Nanobody design against 7,8-dihydroneopterin aldolase

The target was 7,8-dihydroneopterin aldolase from unclassified Bacillota.

Target sequence: MDKIAINNISVFGYHGVLPSEQELGQEFQVSLVLGVDLSGLENDRLESVLDYRLAVDAVREIIQGSRCFLLETLAQRIARRLLSFPELQEVTVKVGKPHPPLPGVRGGVFVEIFRRQGEGLPCPEQLT

Starting nanobody, numbered sequentially along the chain: EVQLVESGGGLVQAGGSLRLSCVASGIPIKFHALAWYRQPPGNERDWVATIQSSITNYADSVKGRFTVSRDNAKNTLYLQMNSLEPEDTATYYCWDIDLDIWGQGTLVTVSS

All structures and effects on binding were computed, and none was tested experimentally.

Trial 1 combined the nanobody mutations Ile55→Val (CDR2) and Asp98→Glu (CDR3). Ile55 touched target Leu54, while Asp98 made a salt bridge with target Arg81 and a backbone hydrogen bond to Arg80. The variant was predicted to underperform the starting design, which remained the template. It could not be placed reliably, so neither mutation could be singled out.

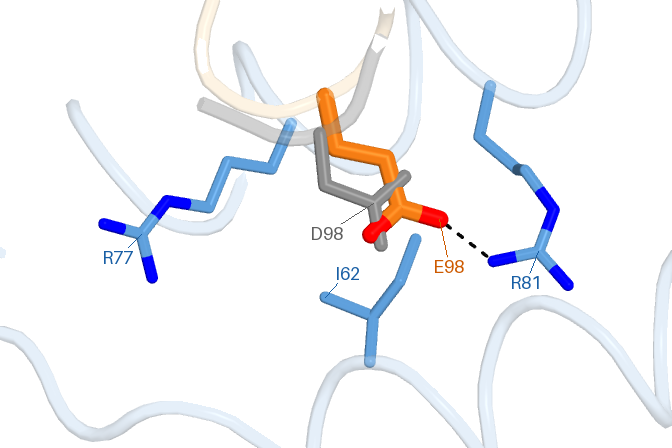
Asp98→Glu near target Ile62, Arg77 and Arg81, with the old side chain gray, the new one orange and target residues blue. These views use one predicted model apiece and draw its polar contacts as dashes; the description keeps to bonds found in a majority of the models.

Trial 2 made Asn57→Leu, at a CDR2 position without steady target contact. The variant showed better predicted binding and became the template. Leucine grazed target Ser84 and Pro86, while binder Ile55 gained target Phe85 and binder Ile97 lost target Ser84. These small shifts did not clearly explain the gain.

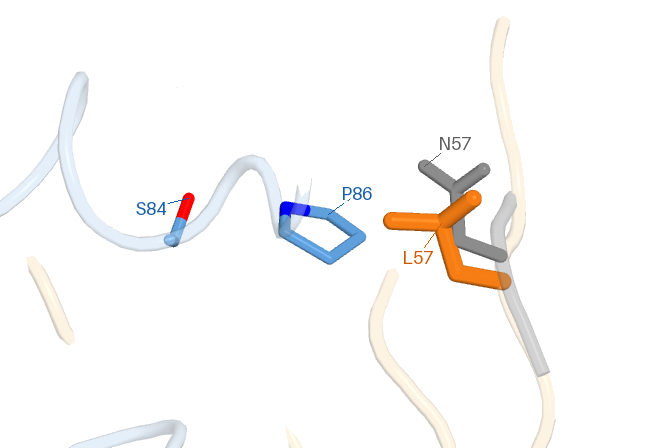
Asn57→Leu near target Ser84 and Pro86.

Trial 3 combined Phe31→Leu (CDR1) with Ser53→Phe and Ile55→Ala (CDR2). On the target, Phe31 touched Glu61 and made a backbone hydrogen bond to Arg81, Ser53 hydrogen-bonded to Glu61, and Ile55 touched Phe85. The set was predicted to reduce affinity sharply and was dropped. No dependable complex emerged. A bulky ring at 53 may have crowded the target helix, but it was not tested alone.

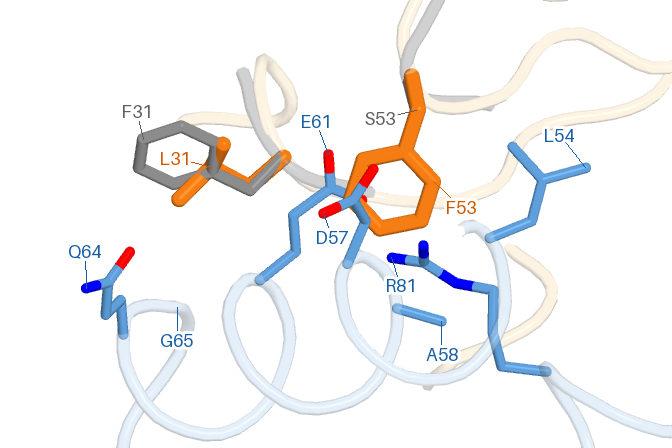
Phe31→Leu and Ser53→Phe, laid onto the template's pose, near target Leu54, Glu61 and Arg81.

Trial 4 paired Ile27→Tyr and Ala33→Phe in CDR1, whose original residues touched target Ser66 and Arg81, respectively. Computed binding was much weaker, and the template stayed. The variant had no trustworthy pose, possibly because one or both aromatic rings lacked room.

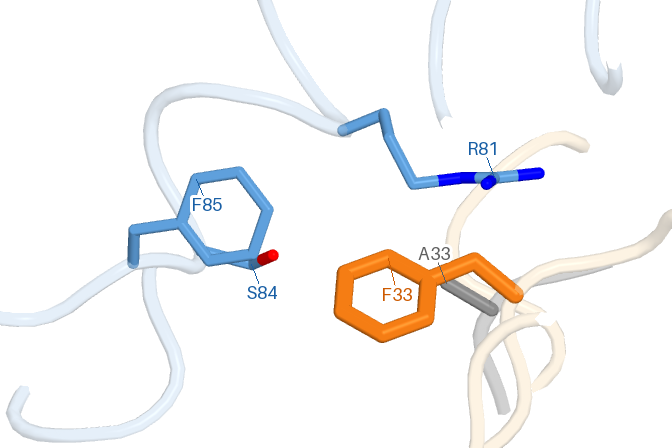
Ala33→Phe near target Arg81, Ser84 and Phe85.

Trial 5 made Asp98→Gln, replacing the aspartate that touched target Ile62 and bonded to Arg80 and Arg81. The variant performed worse than the template in the prediction and was discarded. Glutamine kept the Ile62 and Arg80 contacts and reached target Arg77, but the Arg81 salt bridge became a hydrogen bond. Binder Ile97 also lost its backbone bond to Arg80. Losing the charge pair was the likely cost.

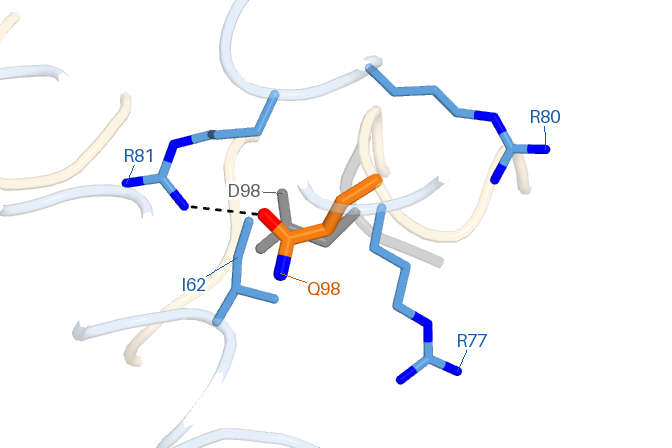
Asp98→Gln near target Ile62, Arg77, Arg80 and Arg81.

Trial 6 paired Phe31→His with Thr50→Phe in CDR2. Phe31 contacted target Glu61 and Arg81, whereas Thr50 had no lasting contact. Grafting these onto the template greatly loosened its predicted grip, and neither was kept. Without a reliable complex, the cause remained unresolved.

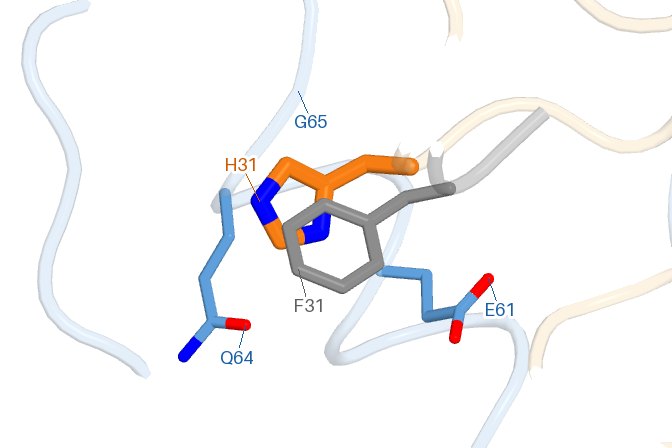
Phe31→His near target Glu61, Gln64 and Gly65.

Trial 7 made Gln52→Tyr in CDR2, where glutamine hydrogen-bonded to target Ser84 and touched Phe85. The variant was predicted to outperform the template by a wide margin and replaced it. Tyrosine lay against target Arg81 and Phe85 and hydrogen-bonded to both the side chain and backbone of Ser84. Binder Tyr37 also gained a bond to the backbone of target Pro122. The ring probably offered a broad packing surface while preserving polar bonding.

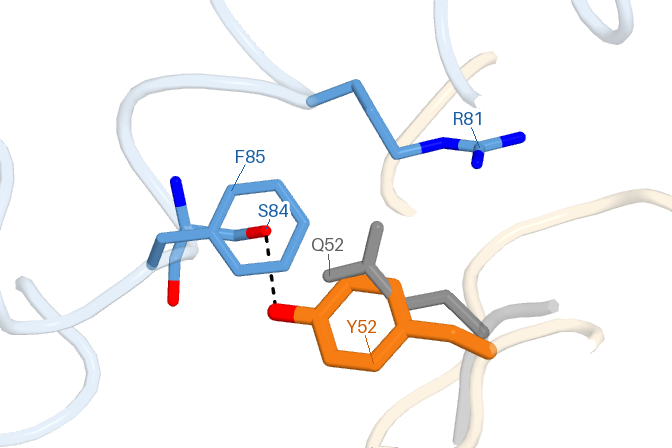
Gln52→Tyr near target Arg81, Ser84 and Phe85.

Trial 8 paired Phe31→Leu and Ser53→Pro, both at positions contacting target Glu61. The variant showed better predicted binding and became the template. Leu31 kept the earlier contacts and added target Gln64, while Pro53 rested against Glu61 in place of the hydrogen bond. The new Tyr37 bond disappeared, as did a salt bridge from binder Asp100 to target Arg80. A closer fit or a stiffer CDR2 may have outweighed these losses, though the mutations' shares were unknown.

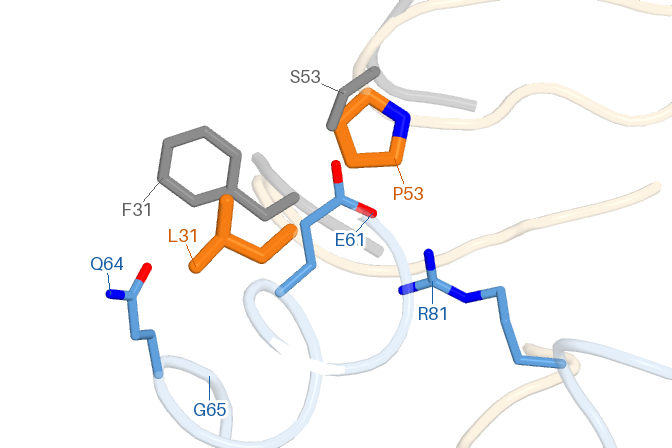
Phe31→Leu and Ser53→Pro near target Glu61, Gln64, Gly65 and Arg81.

Trial 9 combined Pro28→Asp (CDR1) with Trp95→Val and Asp100→Ser (CDR3). Pro28 brushed target Ser66, Trp95 touched Pro122, and Asp100 lay against Arg80. The set was predicted to enhance affinity and was carried forward. Asp28 and Ser100 kept similar contacts, Val95 had no steady partner, and binder Ile27 loosened from target Ser66. The contacts did not explain the improvement.

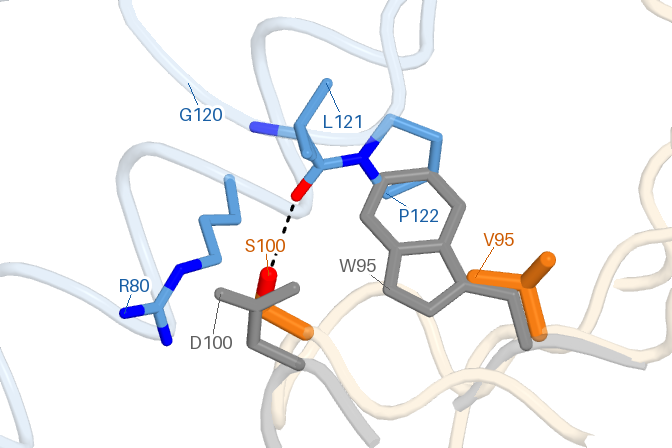
Asp100→Ser and Trp95→Val near target Arg80, Leu121 and Pro122.

Trial 10 made Ile27→Pro, where isoleucine now only skimmed target Ser66. Computed binding was essentially unaltered, and the template stayed. Proline made the same faint contact, and binder Ile97 regained its backbone bond to target Arg80. Position 27 appeared to contribute little.

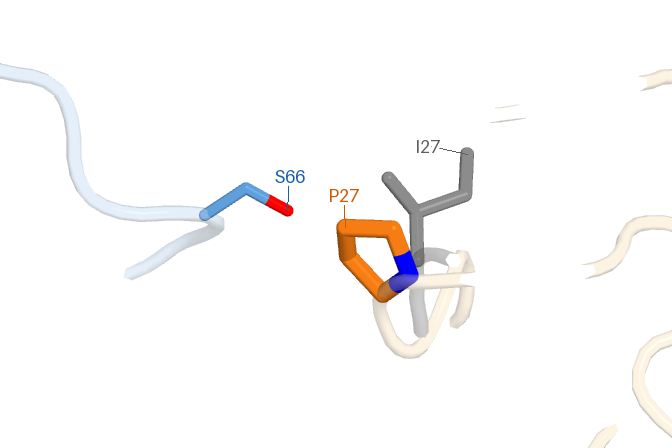
Ile27→Pro near target Ser66.

Trial 11 made Leu31→Asp, replacing the side chain nestled against target Glu61 and Gln64. The variant performed worse than the template in the model and was dropped. Only the backbone bond to target Arg81 survived. Aspartate probably gave up useful packing and brought a repelling charge near Glu61.

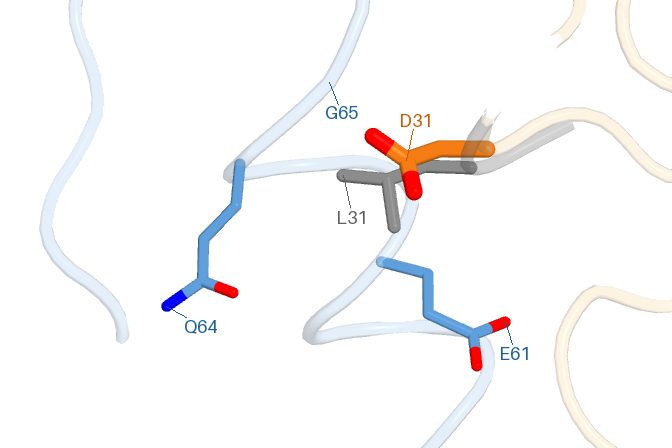
Leu31→Asp near target Glu61, Gln64 and Gly65.

Trial 12 made Asp98→Lys at the salt bridge with target Arg81. The mutation greatly loosened the predicted grip and was rejected. No credible pose was found. A positive charge was probably repelled by target Arg77, Arg80 and Arg81, consistent with the milder loss for neutral glutamine.

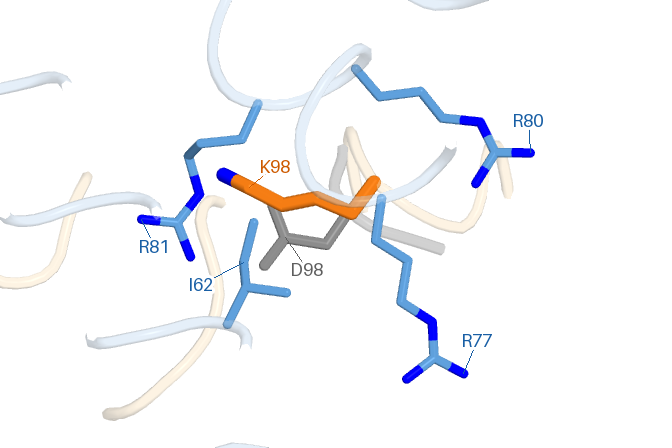
Asp98→Lys, laid onto the template's pose, near target Ile62, Arg77, Arg80 and Arg81.

Trial 13 combined Leu31→Gln with Ile97→Tyr and Leu99→Asp in CDR3. On the target, Leu31 contacted Glu61, Gln64 and Arg81, Ile97 touched Arg80 and Ser84, and Leu99 touched Arg77. The variant was predicted to underperform badly, so the template stayed. Gln31 traded Glu61 and Gln64 for Gly65, Tyr97 traded Arg80 for Leu121, and Asp99 formed a salt bridge with Arg77. That bridge apparently could not offset the packing lost across the set.

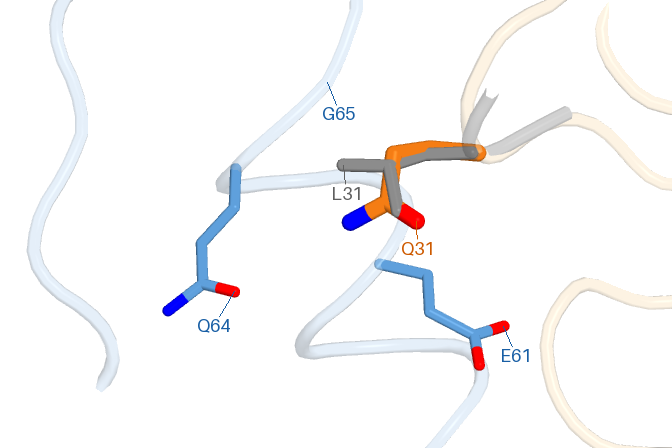
Leu31→Gln near target Glu61, Gln64 and Gly65.

Trial 14 made Val95→Ile, at a position with no persistent target contact. The variant showed roughly unchanged predicted binding and was not adopted. Isoleucine just reached target Leu121, probably too lightly to matter.

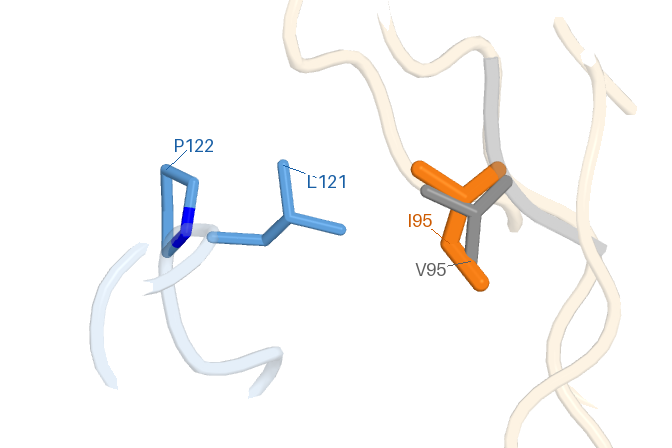
Val95→Ile near target Leu121 and Pro122.

Trial 15 paired Tyr52→Ser and Ile97→Thr. Tyr52 engaged target Arg81, Ser84 and Phe85, and Ile97 lay against Arg80 and Ser84. The pair was predicted to reduce affinity sharply and was discarded. The binder shifted, with Ser52 only brushing target Glu61 and Arg81, and Thr97 only brushing Arg80. Shrinking both side chains likely removed much of the support along this helix.

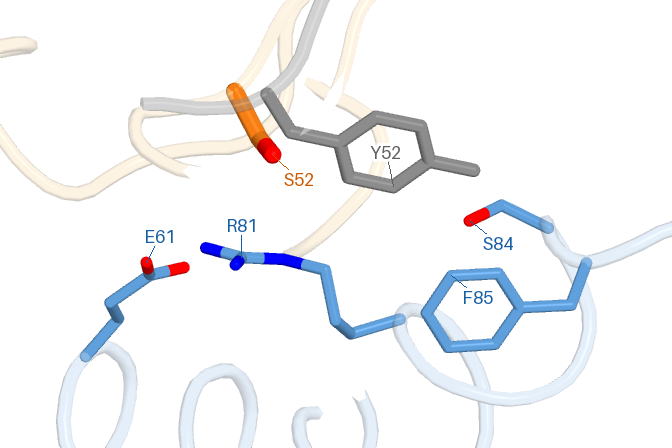
Tyr52→Ser near target Glu61, Arg81, Ser84 and Phe85.

Trial 16 paired Ile55→Ser and Ile97→Val. Ile55 touched target Leu54, and Ile97 touched Arg80 and Ser84. Computed binding was about the same, and the template stayed. Ser55 lost its contact, and Val97 lightly met target Arg80, Arg81 and Ser84. Binder Arg45 gained a hydrogen bond to the backbone of target Pro122, and binder Leu57 settled against target Pro86, which may have compensated.

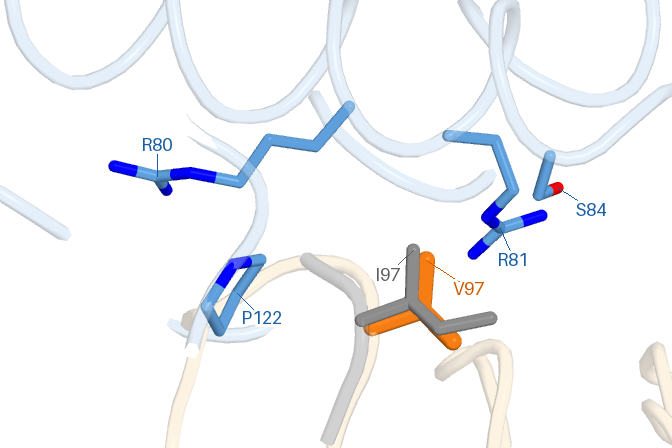
Ile97→Val near target Arg80, Arg81, Ser84 and Pro122.

Trial 17 paired Tyr52→Gln, at the contact with target Arg81, Ser84 and Phe85, and Ser100→Asn, beside target Arg80. The variant performed worse than the template in the prediction and was dropped. Gln52 hydrogen-bonded to Arg81 and Ser84 but lost Phe85 and the Ser84 backbone, while Asn100 added target Pro122. Given trial 7, removing the ring was the likelier cause.

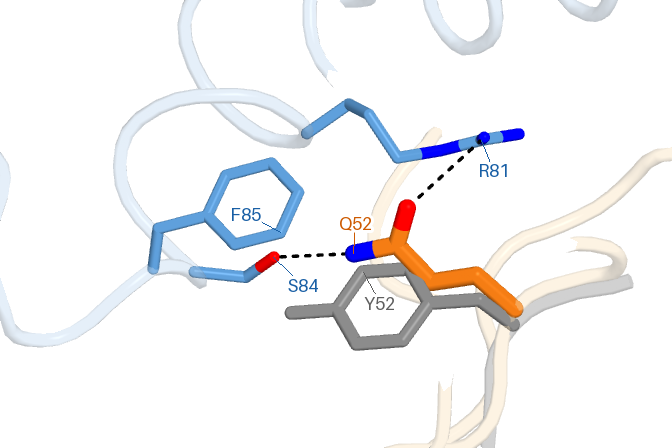
Tyr52→Gln near target Arg81, Ser84 and Phe85.

Trial 18 made Leu57→Ser, where leucine grazed target Phe85 and Pro86. The mutation left the predicted grip about unchanged and was not kept. Serine made no steady contact, suggesting that this template did not depend on leucine there.

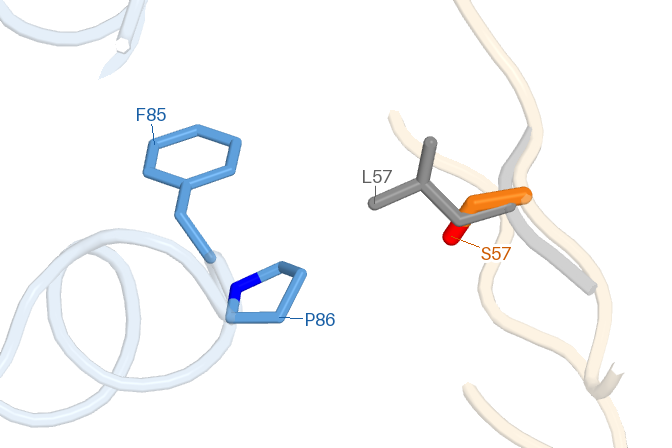
Leu57→Ser near target Phe85 and Pro86.

The best design was the trial 9 variant, predicted to bind far better than the start. It carried Pro28→Asp, Phe31→Leu, Gln52→Tyr, Ser53→Pro, Asn57→Leu, Trp95→Val and Asp100→Ser.

Final sequence: EVQLVESGGGLVQAGGSLRLSCVASGIDIKLHALAWYRQPPGNERDWVATIYPSITLYADSVKGRFTVSRDNAKNTLYLQMNSLEPEDTATYYCVDIDLSIWGQGTLVTVSS

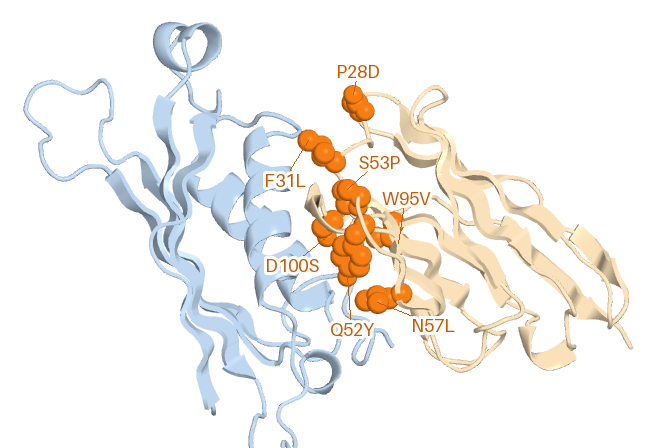
The whole final complex, with the target pale blue, the binder pale orange and side chains differing from the start as orange spheres.

Overall, the predictions favored a binder gripping the target's Arg77–Ser84 helix and the neighboring Glu61 region. The clearest preferences were tyrosine at binder position 52, against target Arg81, Ser84 and Phe85, and aspartate at 98, paired with target Arg81. They also favored leucine at 31 together with proline at 53, beside target Glu61, and an aliphatic residue at 97. Binder positions 27, 55, 57 and 95 tolerated some substitution.

The predictions argued against a neutral or positive residue at 98, an acid at 31, and removing the ring at 52. New aromatic residues at 27, 33, 50, 53 and 97 appeared only in strongly disfavored combinations, so each warranted caution without being individually implicated.